Target, a type II toxin-antitoxin system RelE/ParE family toxin from Streptomycetaceae: MTLTLIWAPRATRQFGTLRQADHPGAKGCAAAVRCLVDEPAPPDAVPIGGSGYYRLHVGEWRAMYRLIEAEGALHVLTVGRVRG

Starting antibody Fv, with heavy and light chains each numbered sequentially: VH: QVQLVQSGAEVKKPGSSVKVSCKASGGNFDDYLDGWVRQAPGQGLEWVGSVLPLRGATNYARKFQGRVTITADKSSNIAYMELTSLRFEDTAVYYCAREPYKKVTLRSFSSSSNMHVWGQGTTVTVSS VL: QSALTQPPSASGSPGQSVTISCTGTYNDDEDDPPVSWYQQHAGKVPKLMIFEVSKRPSGVPDRFSGSKSGNTASLTVSGLQAEDEADYYCSSIDFDQDGWVFGGGTKLTVL

Modelled complex:
Amino acid sequence: MTLTLIWAPRATRQFGTLRQADHPGAKGCAAAVRCLVDEPAPPDAVPIGGSGYYRLHVGEWRAMYRLIEAEGALHVLTVGRVRG
Amino acid sequence: QVQLVQSGAEVKKPGSSVKVSCKASGGNFDDYLDGWVRQAPGQGLEWVGSVLPLRGATNYARKFQGRVTITADKSSNIAYMELTSLRFEDTAVYYCAREPYKKVTLRSFSSSSNMHVWGQGTTVTVSS
Amino acid sequence: QSALTQPPSASGSPGQSVTISCTGTYNDDEDDPPVSWYQQHAGKVPKLMIFEVSKRPSGVPDRFSGSKSGNTASLTVSGLQAEDEADYYCSSIDFDQDGWVFGGGTKLTVL
Repeated sequence: MTLTLIWAPRATRQFGTLRQADHPGAKGCAAAVRCLVDEPAPPDAVPIGGSGYYRLHVGEWRAMYRLIEAEGALHVLTVGRVRG
Repeated sequence: QVQLVQSGAEVKKPGSSVKVSCKASGGNFDDYLDGWVRQAPGQGLEWVGSVLPLRGATNYARKFQGRVTITADKSSNIAYMELTSLRFEDTAVYYCAREPYKKVTLRSFSSSSNMHVWGQGTTVTVSS
Repeated sequence: QSALTQPPSASGSPGQSVTISCTGTYNDDEDDPPVSWYQQHAGKVPKLMIFEVSKRPSGVPDRFSGSKSGNTASLTVSGLQAEDEADYYCSSIDFDQDGWVFGGGTKLTVL
């Protein structure tokens, strides 16, 4: 079974803006997000409570996403960069 | 039934550190998320952070980043919250709370049946 | 500052209904993040009353109900009883902080 990957408009806008500052990091982040379709709770993901919300770390990038079992979907909700 | 018992009250000076423990007892635990919430006198609830003992993954409120460390020892069923460089405004009751965590796979999505279990709270007073 | 705004107080007489609002919850075309409500009596630990906007944990009476419209969540307490006098906090995910946030709390007085 394969999850449907959906990018929320906010996450898409954030990704586009942040990619301008870090193209290699953006590519890595996008690839890691695509891999969630096959492994929705990888070791690099931290649950945000028990409601199906997760934060994925990819280098200096962070993505918050939600798993929705009824839809068979994974929604990318926000993307950010940790500047330290 | 699961119970969370926290360490006793602490009085600390500004600039020092405190480490609060939270021990689970009264049953077997599956995997869980350990969360920490504080409440200053006469004030509301404030989320501090959490840890997933299964993998040691932590999530800290930005306000506490750099001053808080949350850890868990799965074998002893004890979680810890350490707060450093204490200030007068860190005076509060610190609560631990736990909710069940189920591993997610392609064949099952965990939707938690929320059974929040709270510790009794640990009063930390920062005073000179 | 808190991202969730609650009225500082609310009141009602026994048997009446009171609704407490929580404004600033996130709302997106493809996501409606969970909202929880906690009850805290004076000197006691918080108790979960509502999770995922409108669900009740086992043991919470059905006179406690939750809803959400747009960026405002509501807790309704019907059939008010004296023991409902407590502080009530909403909680949700803060997408700017990648974590949880609580509202400032509402003191419910039963007249």

All structures and binding effects described here are predicted by computation, not measured.

## Design 1

Heavy Thr105→Phe/light Glu52→Leu is predicted to be strongly deleterious, and the starting antibody remains the parent sequence. Heavy Thr105 in CDR-H3 only grazes target Pro40, as light Glu52 in CDR-L2 does target Ser51. Both substitutions put hydrophobic side chains at polar edge positions. The variant cannot be placed reliably on the target, and such marginal contacts do not explain so large a loss.

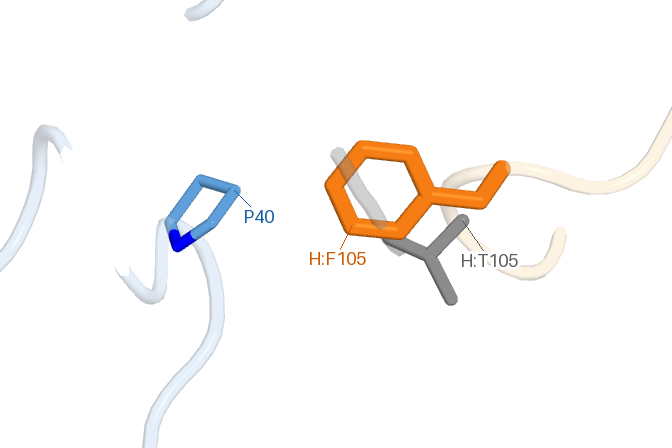
Heavy Thr105→Phe is overlaid on the parent pose near target Pro40, with the old side chain gray, the new one orange and the target blue. The close-ups each come from a single predicted structure, whose polar contacts are dashed; some don't hold up in repeat predictions, and the text doesn't count them.

## Design 2

With heavy Asn59→Ser/light Asp98→Asn, predicted binding is greatly reduced. In the parent sequence, heavy Asn59 (CDR-H2) hydrogen-bonds to target Arg55, while light Asp98 (CDR-L3) forms a salt bridge with target Arg62. Serine has less reach and asparagine lacks the charge, so both interactions may weaken, although no dependable pose is available to show this. Neither substitution is kept.

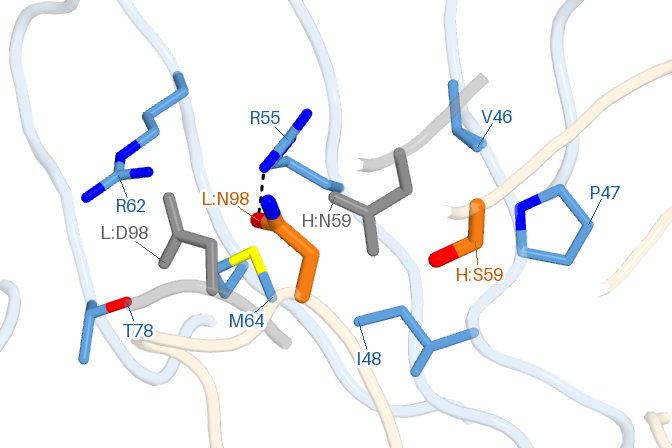
Heavy Asn59→Ser/light Asp98→Asn is shown with target Arg55, Arg62 and Met64.

## Design 3

Heavy Asn59→Phe/light Pro34→Ala is far inferior by the score and is discarded. Phenylalanine cannot reproduce the hydrogen bond from heavy Asn59 to target Arg55. In CDR-L1, alanine removes the rigid ring with which light Pro34 rests against target Ser51 and Tyr53. Either loss could matter, but the variant's binding mode is uncertain.

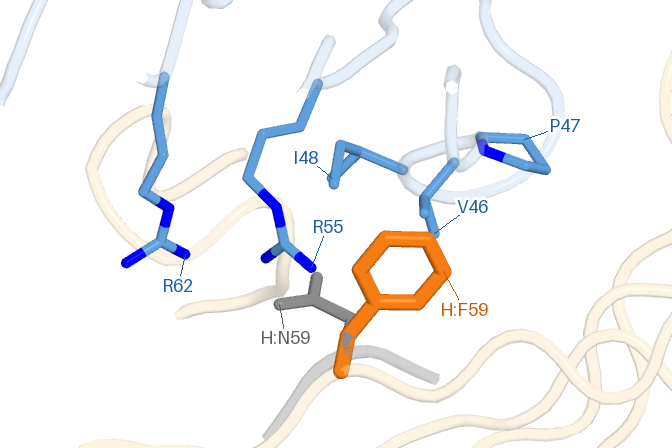
Heavy Asn59→Phe is overlaid on the parent pose near target Ile48, Arg55 and Arg62.

## Design 4

Predicted binding is sharply reduced by heavy Arg55→Lys/light Ile93→Phe, so the parent sequence stands. Heavy Arg55 (CDR-H2) hydrogen-bonds to the backbone of target Ala41, and light Ile93 (CDR-L3) sits among target Ile48, Tyr53 and Met64. Lysine keeps the charge but changes the hydrogen-bond geometry, and phenylalanine may crowd its neighbors. Without a trustworthy pose, both explanations are tentative.

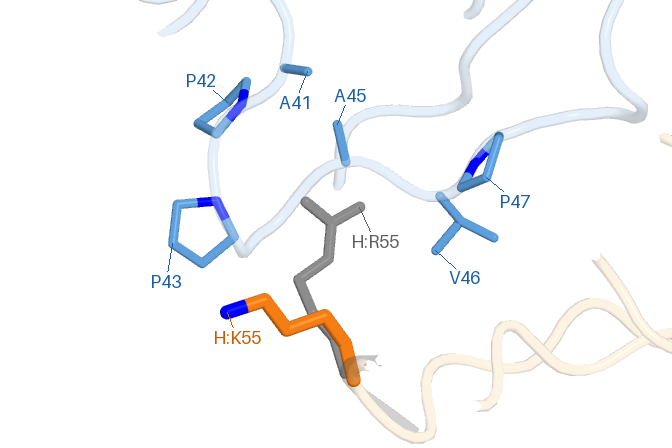
Heavy Arg55→Lys is overlaid on the parent pose beside target Ala41, Pro43 and Ala45.

## Design 5

Heavy Thr58→Arg/light Asp28→Gly is predicted to be deleterious and is not retained. Glycine eliminates the salt bridge between light Asp28 (CDR-L1) and target Arg10. Heavy Thr58 (CDR-H2) bonds to target Arg55 through its backbone, which arginine could also do, but the added positive charge may be unwelcome there. The new contacts cannot be modelled with confidence.

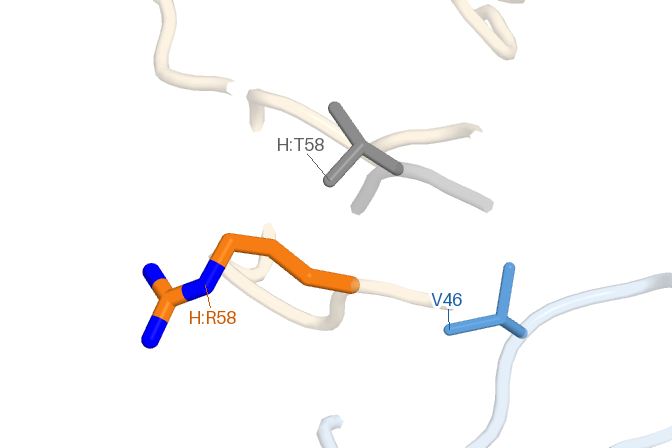
Heavy Thr58→Arg is shown beside target Val46.

## Design 6

The pair heavy Arg55→Glu/heavy Leu106→Phe is far inferior by the score and is dropped. Glutamate cannot donate the hydrogen bond that heavy Arg55 gives to the backbone of target Ala41. Heavy Leu106 (CDR-H3) lies against target Asp38 and Pro40, where a bulkier ring may fit poorly. No reliable pose emerges, and the two effects cannot be separated.

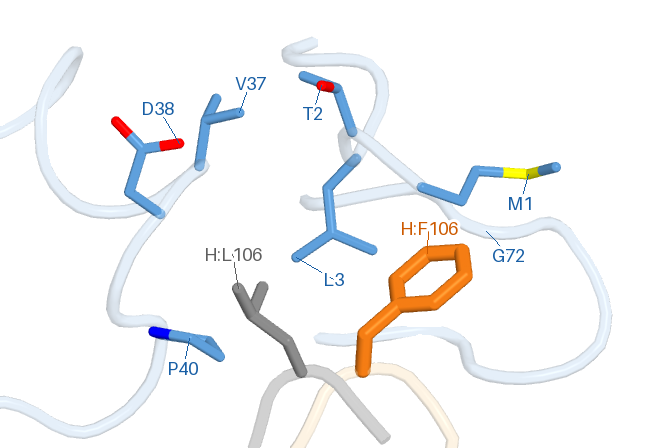
Heavy Leu106→Phe is shown with target Leu3, Asp38 and Pro40.

## Design 7

Light Phe95→Pro/light Asp98→Glu is predicted to be beneficial, and this design becomes the parent sequence. Within CDR-L3, proline trades the phenylalanine's contacts with target Tyr53 and Met64 for packing against target Leu77. Glutamate keeps the salt bridge to target Arg62 and adds one to target Arg55, plausibly because it reaches farther than aspartate. Elsewhere, heavy Arg55 gains a hydrogen bond to the backbone of target Pro43. Better charge pairing and a stiffer loop may both contribute.

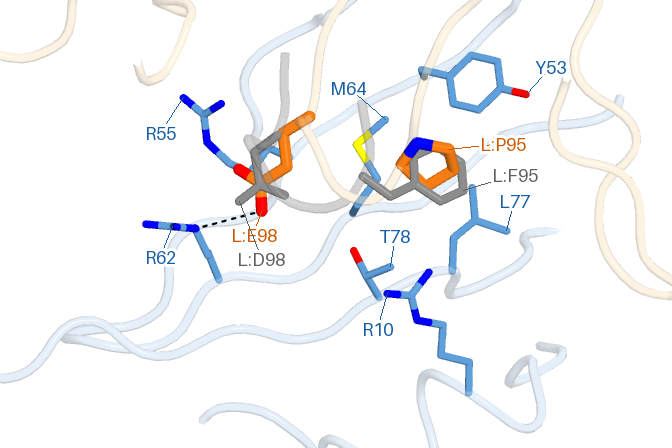
Light Phe95→Pro/light Asp98→Glu is shown with target Tyr53, Arg55, Arg62, Met64 and Leu77.

## Design 8

With heavy Val104→Pro/light Trp100→Val, predicted binding is improved, and both substitutions are carried forward. Heavy Val104 (CDR-H3) touches target Pro40 and Leu67, whereas proline meets target Ala41, Tyr54 and Leu67. Farther along the loop, new hydrogen bonds join the heavy Phe109 backbone to target Glu69 and heavy Ser111 to the target Ser51 backbone, suggesting a better-seated loop. In CDR-L3, light Val100 gives up the tryptophan's packing on target Gly49 and only skims target Ile48. The share of each substitution is unresolved.

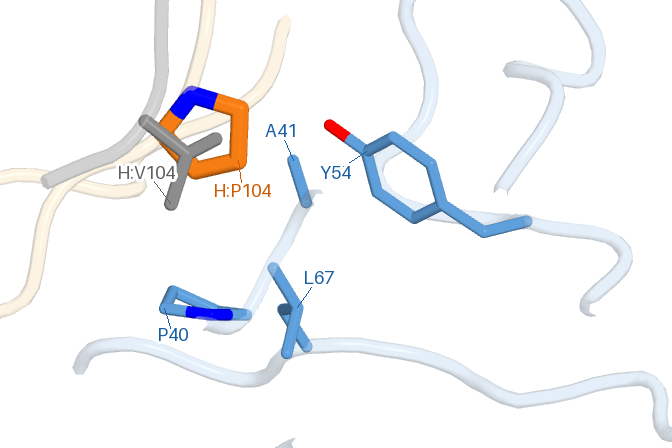
Heavy Val104→Pro is shown among target Pro40, Ala41, Tyr54 and Leu67.

## Design 9

Heavy Leu33→Ile/light Ile93→Leu is inferior by the score, leaving the parent sequence in place. Heavy residue 33 (CDR-H1) contacts target Pro47 and Gly49 as either isomer. Light Leu93 retains target Ile48 and Tyr53 but loses Ser51, and the backbone bond from heavy Phe109 to target Glu69 disappears. The contacts point tentatively to the altered branching at light position 93.

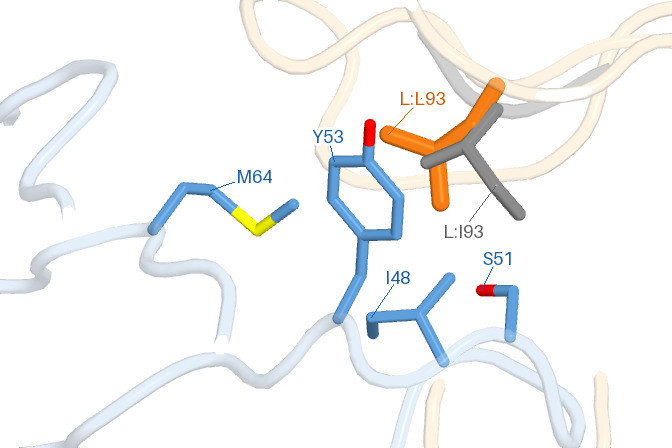
Light Ile93→Leu is shown with target Ile48, Ser51, Tyr53 and Met64.

## Design 10

Heavy Asp34→Ile/light Ile93→Leu is predicted to be deleterious and is set aside. Heavy residue 34 (CDR-H1) makes no persistent target contact in either form, while light Leu93 again loses target Ser51. The recurrence suggests that β-branched isoleucine fits this surface better, although an indirect effect of removing the heavy-chain charge remains possible.

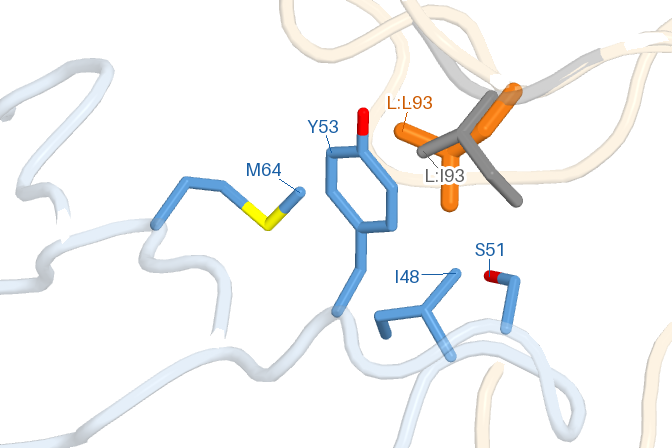
Target Ile48, Ser51, Tyr53 and Met64 are drawn around light Ile93→Leu.

## Design 11

Predicted binding is reduced with heavy Phe109→His/light Asp96→Leu, and neither is adopted. Heavy Phe109 (CDR-H3) covers target Leu3, Leu67, Ile68, Glu69 and Gly72, whereas the more polar histidine merely brushes Glu69. Leucine at light position 96 (CDR-L3) forfeits a salt bridge to target Arg10. Lost hydrophobic packing and lost charge pairing are both plausible causes.

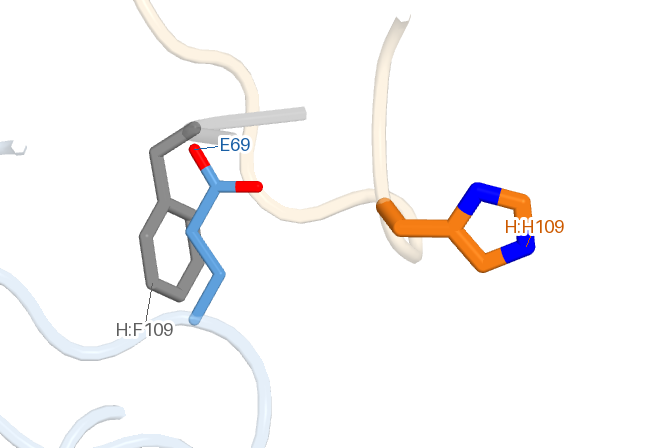
Heavy Phe109→His is shown near target Glu69, with the parent binder overlaid on the new pose.

## Design 12

Heavy Leu33→Ile/heavy Ser113→Trp is superior by the score and becomes the parent sequence. Isoleucine preserves the contacts with target Pro47 and Gly49. In CDR-H3, heavy Ser113 touches only target Ser51, while tryptophan also covers target Gly50. Glycine leaves backbone exposed for a flat ring to lie against, which makes tryptophan the likelier contributor, although it is not tested alone.

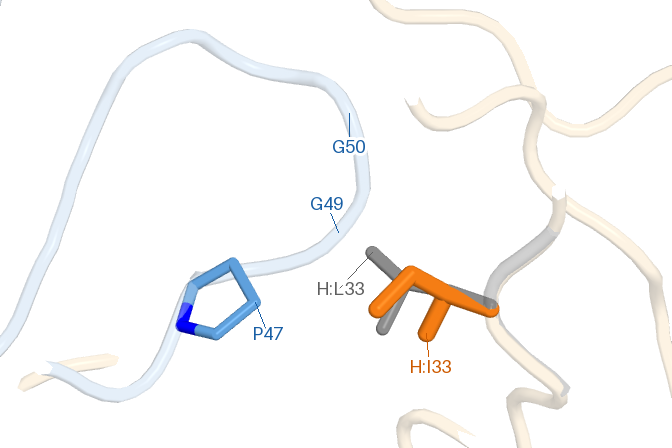
Heavy Leu33→Ile is shown with target Pro47, Gly49 and Gly50.

## Design 13

Heavy Leu106→Pro/light Pro33→Ile is predicted to be deleterious, so the parent sequence is kept. Heavy Pro106 still meets target Asp38 and Pro40 but no longer reaches Leu3. In CDR-L1, light Ile33 packs against target Tyr53, which the proline hardly contacts. Backbone hydrogen bonds are lost from heavy Thr58 to target Arg55 and from heavy Phe109 and Ser110 to target Glu69. Adding one proline and removing another may reshape both loops, but the contacts do not identify which change is costly.

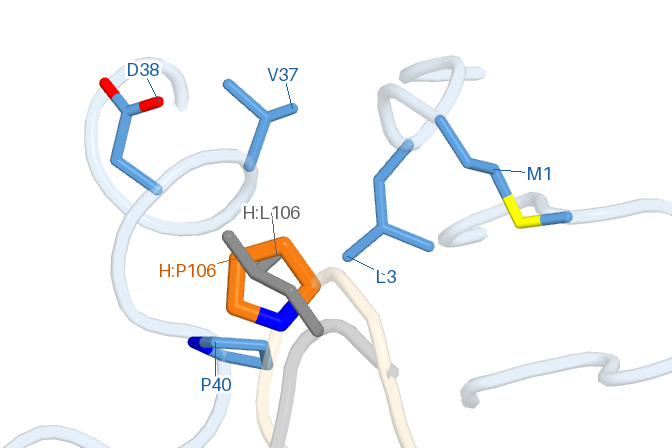
Heavy Leu106→Pro is shown with target Leu3, Asp38 and Pro40.

## Design 14

With light Ile93→Leu/light Pro95→Phe, predicted binding is greatly reduced, and the pair is rejected. Light Leu93 once more loses target Ser51, and heavy Phe109 loses its backbone bond to target Glu69. Light Phe95 touches target Tyr53, Met64 and Thr78 as well as Leu77, so broader contact does not ensure a better design. The drop exceeds those of the other light Leu93 designs, suggesting that proline at 95 helps shape CDR-L3.

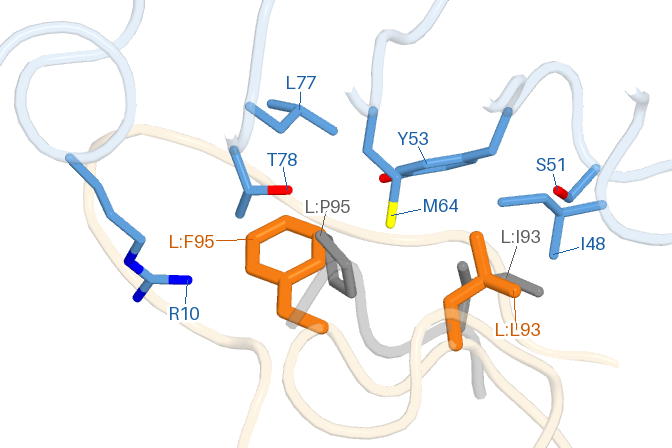
Light Ile93→Leu/light Pro95→Phe is shown with target Ser51, Tyr53, Met64, Leu77 and Thr78.

## Design 15

Heavy Leu106→Pro/heavy Met115→Glu is predicted to be roughly neutral and is not carried forward. Heavy residue 115 (CDR-H3) has no stable target contact before or after. Proline again gives up target Leu3, and the backbone bonds of heavy Thr58 and Phe109 are lost. New contacts may compensate, including heavy Trp47 against target Ile48 and a hydrogen bond from heavy Ser50 to the target Gly49 backbone. Heavy Pro106 therefore appears tolerable in this combination.

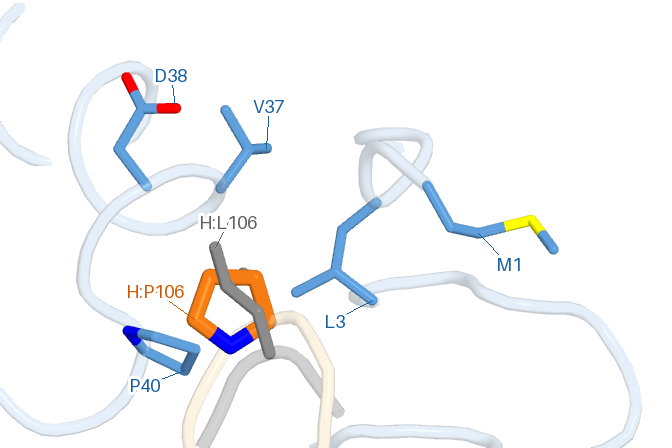
Target Met1, Leu3, Val37, Asp38 and Pro40 are drawn around heavy Leu106→Pro.

## Design 16

Predicted binding is essentially unchanged by heavy Thr105→Ser/heavy Phe109→Leu, and the parent sequence stays. Serine, like threonine, scarcely meets target Pro40. Heavy Leu109 keeps target Leu3, Leu67 and the backbone bond to Glu69, while exchanging target Ile68 and Gly72 for Met1 and Pro40. Together with the histidine variant, this suggests that hydrophobicity matters more here than aromaticity.

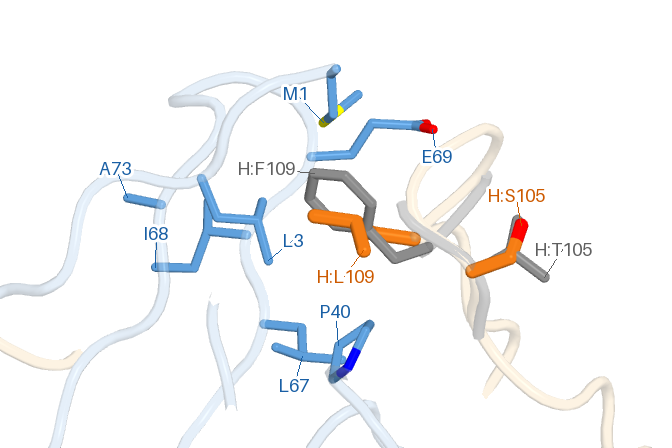
Heavy Thr105→Ser/heavy Phe109→Leu is shown with target Met1, Leu3, Pro40, Leu67 and Glu69.

## Design 17

Heavy Ser108→Ala/light Asp29→Glu is about level with the parent sequence by the score and does not replace it. Heavy residue 108 (CDR-H3) only brushes target Glu69 in either form. Light Glu29 (CDR-L1) loses the aspartate's faint contact with target Ala8 and Pro9. The result is consistent with conservative changes at the rim of the interface.

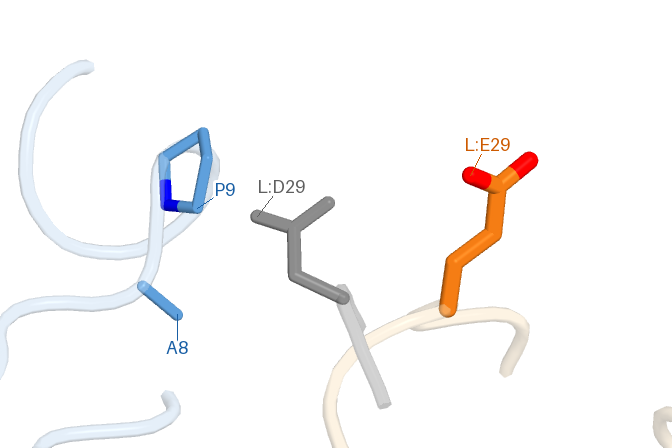
Light Asp29→Glu is shown near target Ala8 and Pro9.

## Final sequence and target preferences

The best sequence overall is that of design 12: VH: QVQLVQSGAEVKKPGSSVKVSCKASGGNFDDYIDGWVRQAPGQGLEWVGSVLPLRGATNYARKFQGRVTITADKSSNIAYMELTSLRFEDTAVYYCAREPYKKPTLRSFSSSWNMHVWGQGTTVTVSS VL: QSALTQPPSASGSPGQSVTISCTGTYNDDEDDPPVSWYQQHAGKVPKLMIFEVSKRPSGVPDRFSGSKSGNTASLTVSGLQAEDEADYYCSSIDPDQEGVVFGGGTKLTVL

It carries heavy Leu33→Ile/Val104→Pro/Ser113→Trp and light Phe95→Pro/Asp98→Glu/Trp100→Val. It is far superior to the starting antibody by the score, and its interface is modelled with confidence.

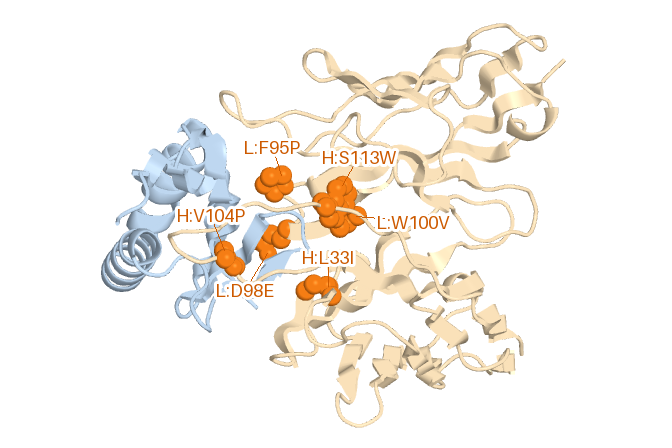
The final complex is shown with the target pale blue, the binder pale orange and the side chains that differ from the start as orange spheres.

Because substitutions come in pairs, preferences at single positions are inferences. The predictions favor acidic side chains opposite the target's arginines: light Glu98 for target Arg55 and Arg62, and light Asp96 for target Arg10. They also favor keeping the hydrogen-bonding side chains of CDR-H2, with heavy Arg55 facing the backbone of target Pro43 and Ala45, and heavy Asn59 facing target Arg55.

For packing, the favored residues are a hydrophobic phenylalanine or leucine at heavy 109 against target Leu3 and Leu67, isoleucine at light 93 against target Ser51 and Tyr53, and a broad tryptophan ring at heavy 113 over target Gly50 and Ser51. Heavy Glu99 and Ser112 hydrogen-bond to the target Gly50 backbone, though neither is varied. Prolines at heavy 104 and light 95 appear to suit the surfaces around target Leu67 and Leu77, respectively.

Conservative changes at the rim make little predicted difference. The predictions disfavor designs that remove the acids facing target arginines, replace heavy Arg55 or Asn59, put a polar ring at heavy 109, or exchange light Ile93 for leucine or phenylalanine.